Interviewer: What is the target?

Designer: A cysteine proteinase inhibitor from a flowering plant, possibly just one domain of it. The binder is a nanobody.

Interviewer: The target sequence is MASGGWQPIVAAENDKEVEDIGKFAVEEHNKEANAGLSFVRVVGGRTQVVAGVNYDLTISARDTAGVTGTYEARVWVKAWENFKKLTSFKRLY
The starting nanobody is QVQLQESGGGLVQPGGSLRLSCAASGLTFRIFAMGWFRQAPGKEREFVAMIIWSSGDTDYADSVKGRFTISRDNGKNTVYLQMDSLKPEDTAVYYCAAYLRRPNLIVPSLGNVSWGQGTQVTVSS

Folding the sequences together gives this model.
Amino acid sequence: MASGGWQPIVAAENDKEVEDIGKFAVEEHNKEANAGLSFVRVVGGRTQVVAGVNYDLTISARDTAGVTGTYEARVWVKAWENFKKLTSFKRLY
Amino acid sequence: QVQLQESGGGLVQPGGSLRLSCAASGLTFRIFAMGWFRQAPGKEREFVAMIIWSSGDTDYADSVKGRFTISRDNGKNTVYLQMDSLKPEDTAVYYCAAYLRRPNLIVPSLGNVSWGQGTQVTVSS
Repeated sequence: MASGGWQPIVAAENDKEVEDIGKFAVEEHNKEANAGLSFVRVVGGRTQVVAGVNYDLTISARDTAGVTGTYEARVWVKAWENFKKLTSFKRLY
Repeated sequence: QVQLQESGGGLVQPGGSLRLSCAASGLTFRIFAMGWFRQAPGKEREFVAMIIWSSGDTDYADSVKGRFTISRDNGKNTVYLQMDSLKPEDTAVYYCAAYLRRPNLIVPSLGNVSWGQGTQVTVSS
């Protein structure tokens, strides 16, 4: 298995469920940081099996000045509880 | 697909114990996680416990932590729920659930769940 138990998401940019998780991450970040990012797309990502699934996503999003940036977001998901939690969000470049 | 067969329900006095079993058959290689939900009369089905098939990691509802223990036997494709210190509030139909992987991924679809038929647990003096 991959180091640290992380596995790449094949064709993440075409995956509707991954897209929904990316949208959730941007929305949660906007609330927590009082930001105004607009989700553009998921660029890529990886998953890790835990007590659920950790998603580590690379997300394209546009700021309030219209500048597109690249961000890393971590979201913990437990499907059986309909639970999602943003655990990390940072700008990469 | 995956078929689930529960067993082990019954009538027990408060403070007693029961052990539920759920055996999976069919396309069992697709199982991501197995666990238990319950539904009392007039209430919505609620999460009880889940075990991740590959890692053995577990998750529990707060209301059962410390009293219920989920475990698995991978060789038999079976999950167990040991229920101790039972209370009248635990009375419900208990349903086995299996979350199935998407065909080319290691993670489940959020809505891809197989259910058992349910087994009644009644806790009454």
Which site are we discussing?

Designer: A patch of target helices, strands and loops, including the stretches Ile9 to Ile21, Thr47 to Tyr55 and Val77 to Lys84. Numbering is sequential along each chain and follows no antibody scheme. All structures and outcomes here are computed, and no experiment confirms them.

Interviewer: Would the binder mutations p.Asp59Gly and p.Pro108Gly disrupt binding?

Designer: Yes, predicted binding suffers. These CDR2 and CDR3 glycines may loosen the backbone, but neither the start nor the variant docks reliably, so contacts cannot explain it.

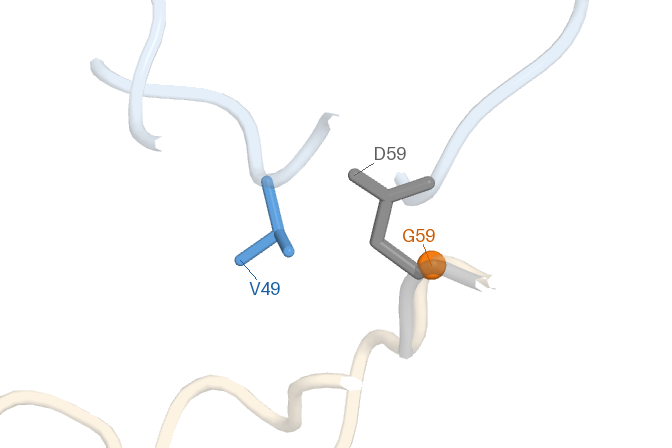
The p.Asp59Gly site near target Val49, with the old binder overlaid on the new pose, the old side chain gray, the new orange and target residues blue. Throughout, dashed lines are the polar contacts of just the one model drawn; the text counts only contacts that most of the models share.

Interviewer: With p.Asp57Glu in CDR2 and p.Tyr99Phe in CDR3, would the nanobody lose grip?

Designer: No, its predicted grip stays about the same. Both mutations are conservative, and the docking remains uncertain. The start is still the running best.

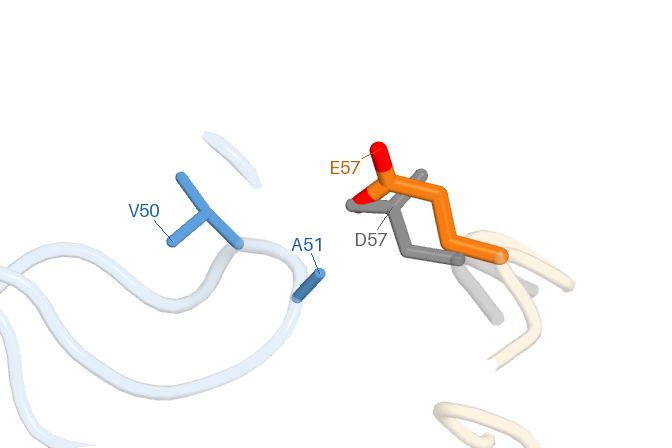
The p.Asp57Glu site with target Val50 and Ala51.

Interviewer: True or false: p.Leu105Met with p.Ile106Asp strengthens binding.

Designer: True, predicted binding improves, and a credible pose appears. In CDR3, Met105 rests against target Ile9, a suitable hydrophobic partner, while Asp106 only grazes target Gln7 and Val49. Neither can take sole credit, and both enter the running best.

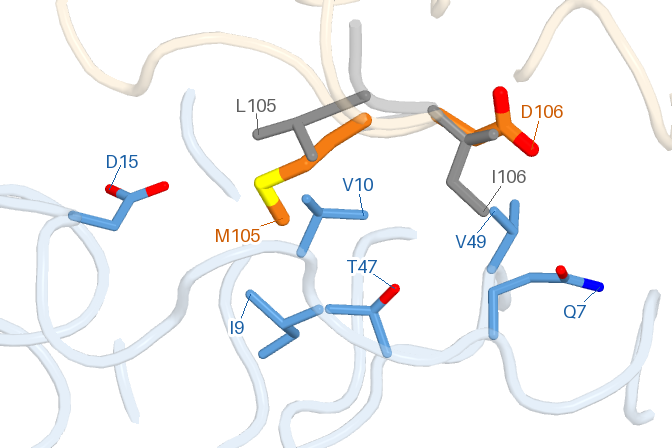
The p.Ile106Asp and p.Leu105Met sites with target Gln7, Ile9, Val10, Asp15, Thr47 and Val49.

Interviewer: Is the variant with p.Met50Lys and p.Ser109Asn a stronger binder?

Designer: No, it is predicted to be far weaker, with no dependable pose. In the running best, CDR2 Met50 lies against target Trp80 and CDR3 Ser109 hydrogen-bonds to target Glu17. Lysine may bury a charge, and asparagine may misplace that bond.

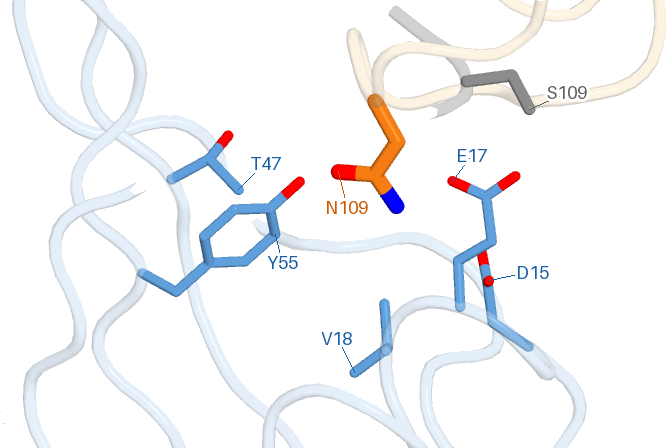
The p.Ser109Asn variant overlaid on the earlier pose, with target Asp15, Glu17, Val18, Thr47 and Tyr55.

Interviewer: How do p.Tyr99Phe and p.Met105Ile alter recognition of the target?

Designer: Predicted recognition worsens, and the pose becomes uncertain. Binder Tyr99 normally meets target Ala79 and Trp80, and Met105 meets target Ile9. Losing the hydroxyl, or swapping a flexible chain for a branched one, could spoil the fit.

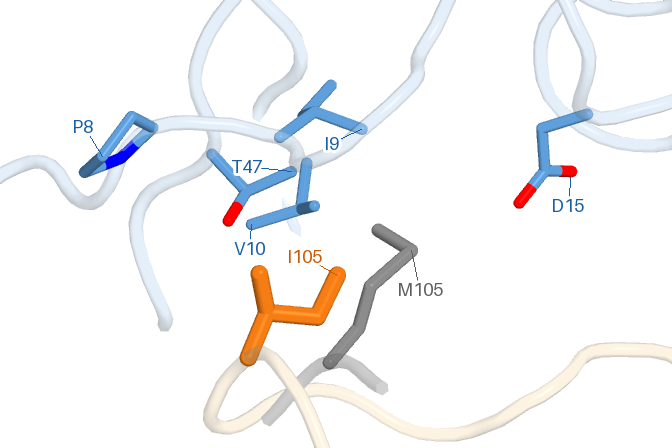
The p.Met105Ile site with target Pro8, Ile9, Val10, Asp15 and Thr47.

Interviewer: State whether p.Asp59Ser with p.Leu110Ile is favourable or unfavourable.

Designer: Unfavourable in the prediction, with no settled pose. Binder Asp59 forms a salt bridge with target Lys78 and a hydrogen bond to Trp80, though it sits near the like-charged Glu81. CDR3 Leu110 touches target Glu17 and bonds to it through the backbone. Serine cannot keep the salt bridge, and isoleucine may crowd that backbone bond.

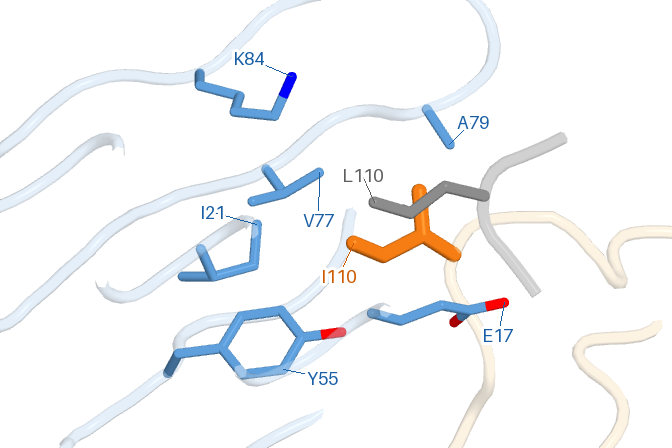
The p.Leu110Ile site with target Glu17, Ile21, Tyr55, Val77, Ala79 and Lys84.

Interviewer: Would p.Asp59Glu and p.Asp106Leu disrupt binding?

Designer: Yes, modelled binding declines and the docking turns unreliable. Glutamate keeps the charge but may carry it nearer target Glu81. Binder Asp106 makes little contact, so leucine there might instead alter the loop's shape.

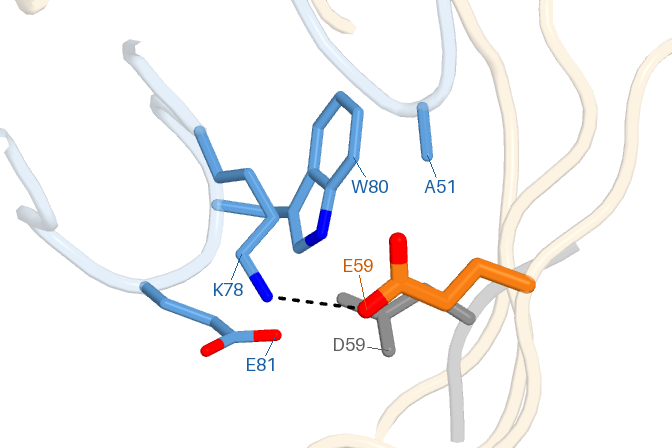
The p.Asp59Glu site with target Ala51, Lys78, Trp80 and Glu81.

Interviewer: With p.Phe29Ser and p.Val113Ala, would the nanobody lose grip?

Designer: No, its predicted grip tightens greatly, and both mutations join the running best. Neither position 29 in CDR1 nor 113 in CDR3 touches the target consistently, before or after, so contacts do not explain the gain. Smaller side chains may let the loops settle differently.

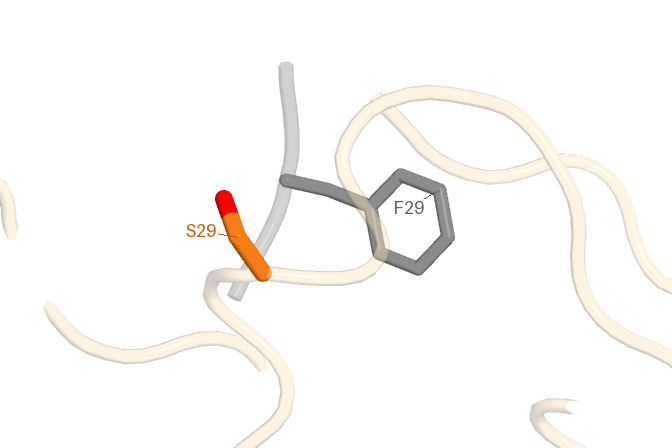
The p.Phe29Ser site, with the old binder overlaid on the new pose and no target residue near enough to draw.

Interviewer: True or false: p.Ile52Asp with p.Ser109Thr strengthens binding.

Designer: False; predicted binding gets far weaker, and no convincing pose remains. CDR2 Ile52 presses against target Trp80, whose ring is a poor partner for aspartate. Threonine keeps a hydroxyl, but its methyl could disturb the bond from Ser109 to target Glu17.

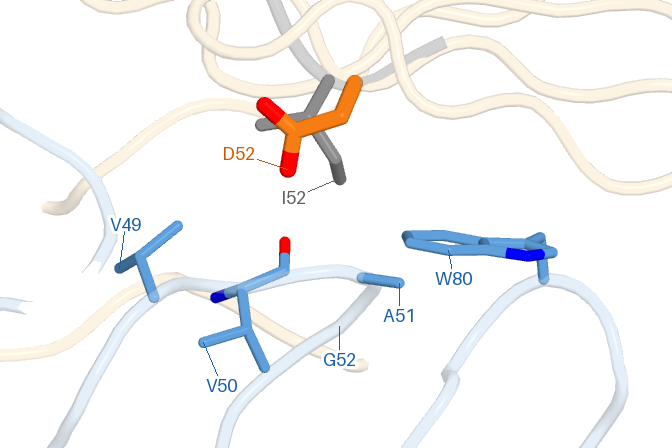
The p.Ile52Asp site with target Val49, Val50, Ala51, Gly52 and Trp80.

Interviewer: Is the variant with p.Asn104Asp and p.Asp106Pro a stronger binder?

Designer: No, it is expected to bind about as well. CDR3 position 104 trades a hydrogen bond to target Asp15 for a like-charge approach. Position 106 goes from brushing target Met1 and Val49 to resting on Gln7. The effects may cancel, and neither mutation is kept.

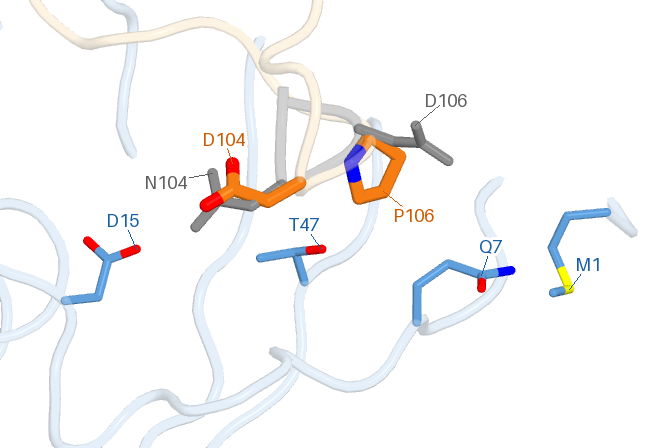
The p.Asp106Pro and p.Asn104Asp sites with target Met1, Gln7, Asp15 and Thr47.

Interviewer: How do p.Met50Ile and p.Val107Leu alter recognition?

Designer: Predicted recognition worsens sharply. Ile50 still meets target Trp80, but CDR3 position 107 shifts from target Thr47 and Val53 to Thr47 and Tyr55. Binder Pro108 gains contact with target Val53, while Asp59 loses its bond to target Trp80, Tyr99 leaves Ala79 and Met105 leaves Ile9. Shape seems to matter even among hydrophobic residues.

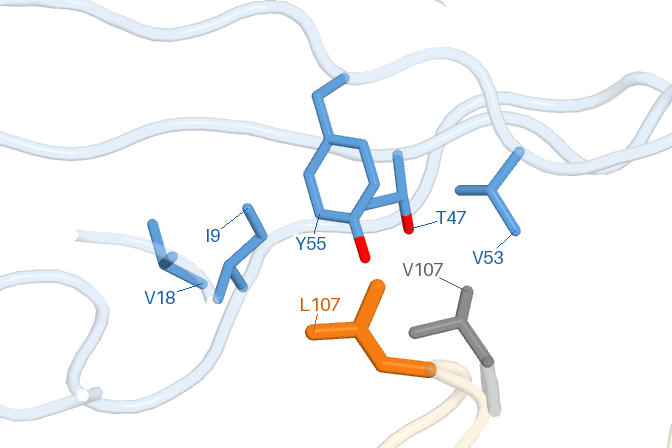
The p.Val107Leu site with target Ile9, Val18, Thr47, Val53 and Tyr55.

Interviewer: State whether p.Asp57Ile with p.Asp59Met is favourable or unfavourable.

Designer: Favourable, as modelled, and this becomes the running best. Where Asp57 only skims target Val50 and Ala51, Ile57 sits against both. Met59 gives up aspartate's salt bridge and hydrogen bond, escapes the repulsion from target Glu81, and contacts Ala51 and Trp80. CDR1 Ala33 now reaches target Trp80 too. Nonpolar side chains appear to suit this surface.

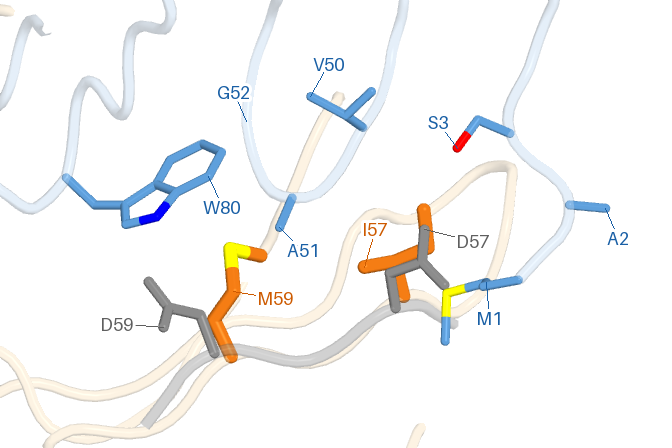
The p.Asp59Met and p.Asp57Ile sites with target Met1, Ala2, Ser3, Val50, Ala51, Gly52 and Trp80.

Interviewer: Would p.Ile57Asp and p.Pro108Leu disrupt binding?

Designer: Yes, predicted binding drops steeply. Asp57 gives up target Ala51 and hardly reaches Val50. Leu108 replaces proline's faint contacts with packing against target Val53 and a backbone hydrogen bond to Tyr55, but binder Val107 loses target Thr47. New contacts need not mean a better overall fit.

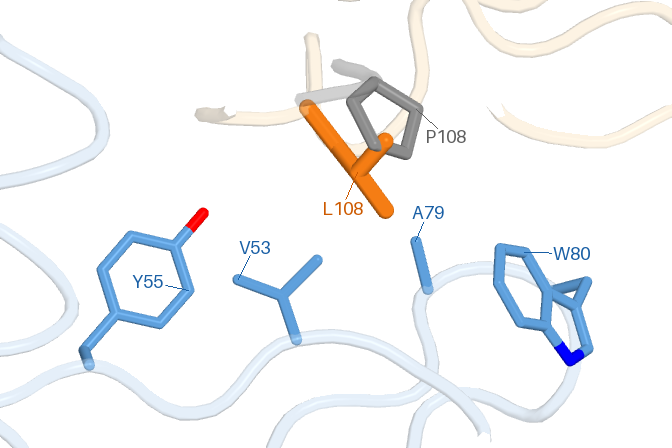
The p.Pro108Leu site with target Val53, Tyr55, Ala79 and Trp80.

Interviewer: With p.Ala33Phe and p.Arg102Lys, would the nanobody lose grip?

Designer: Yes, its predicted grip loosens greatly, and the pose is no longer trustworthy. Binder Ala33 already touches target Trp80, so phenylalanine may not fit. CDR3 Arg102 forms salt bridges with target Asp15 and Glu17, which lysine's single amino group may struggle to span.

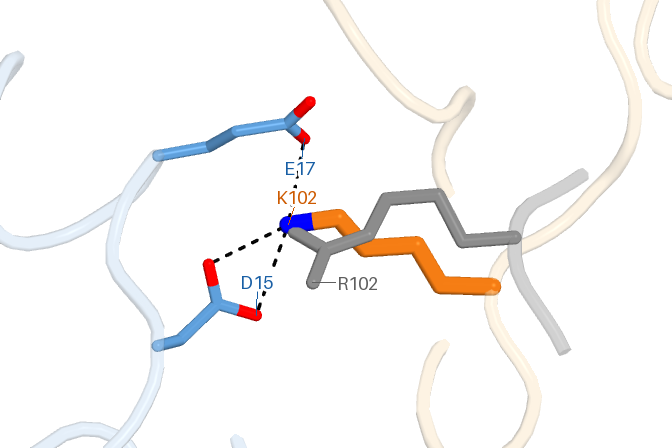
The p.Arg102Lys site with target Asp15 and Glu17.

Interviewer: True or false: p.Met50Leu with p.Arg102Leu strengthens binding.

Designer: False; computed binding is far weaker, without a reliable pose. Leu102 cannot form either salt bridge, and Leu50 may fit target Trp80 less well than flexible methionine. Every replacement at either position accompanies a large predicted loss, though always with a second mutation.

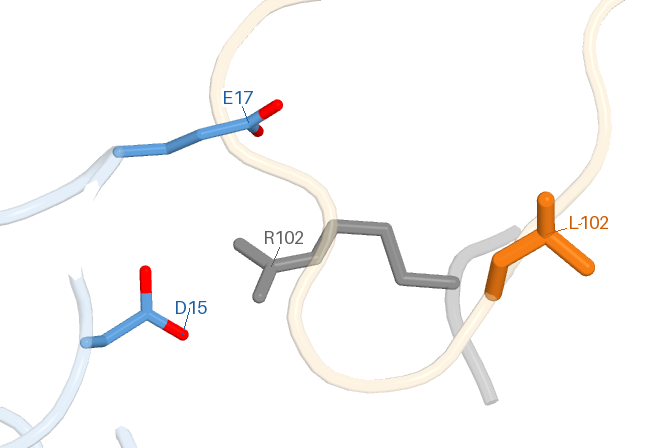
The p.Arg102Leu variant overlaid on the earlier pose, with target Asp15 and Glu17.

Interviewer: Is the variant with p.Ile57Glu and p.Met59Asp a stronger binder?

Designer: No, it is predicted to be weaker. Glu57 keeps target Val50 but loses Ala51. Asp59 regains its bonds to target Lys78 and Trp80, along with the repulsion from Glu81, and binder Ala33 loses target Trp80. The polar bonds apparently cannot repay the lost nonpolar contact.

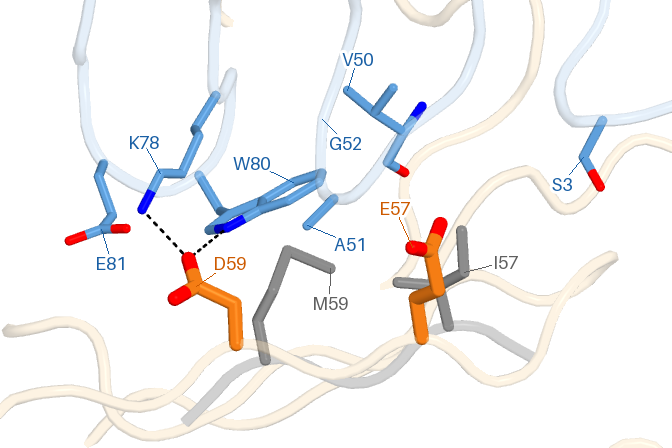
The p.Met59Asp and p.Ile57Glu sites with target Ser3, Val50, Ala51, Gly52, Lys78, Trp80 and Glu81.

Interviewer: Which design is best overall?

Designer: The one carrying p.Phe29Ser, p.Asp57Ile, p.Asp59Met, p.Leu105Met, p.Ile106Asp and p.Val113Ala. Its modelled interface is confident, and its predicted binding is far better than the start's.

Its sequence is QVQLQESGGGLVQPGGSLRLSCAASGLTSRIFAMGWFRQAPGKEREFVAMIIWSSGITMYADSVKGRFTISRDNGKNTVYLQMDSLKPEDTAVYYCAAYLRRPNMDVPSLGNASWGQGTQVTVSS

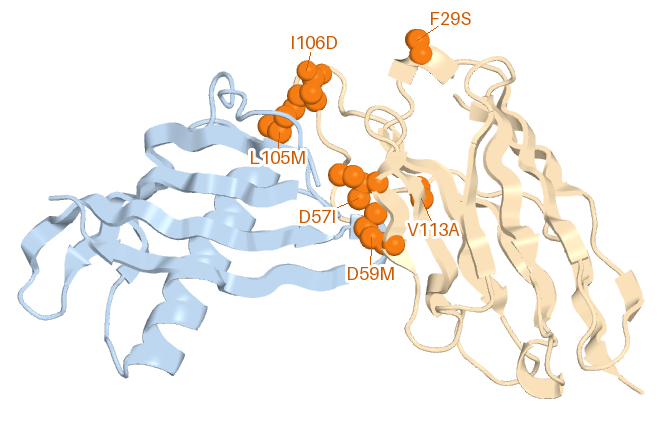
The whole final complex, with the target pale blue, the binder pale orange and side chains differing from the start as orange spheres.

Interviewer: What does this target want from a binder?

Designer: The predictions favour a snug hydrophobic pocket around target Trp80, built from binder Phe32, Ala33, Met50, Ile52, Met59 and Tyr99, plus framework Phe37 and Phe47. They also favour nonpolar Ile57 against target Val50 and Ala51, and compact Val107 against target Thr47 and Val53.

At the acidic patch, they favour binder Arg102 bridging target Asp15 and Glu17, with the small polar Ser109 and the backbone of Leu110 bonding to Glu17. Away from the interface, they favour the small pair Ser29 and Ala113.

They argue against charges at binder positions 50 and 52, acids at 57 and 59, extra bulk at 33, 107, 108 and 109, and replacing Arg102. Since every trial pairs two mutations, each single-position preference remains an inference.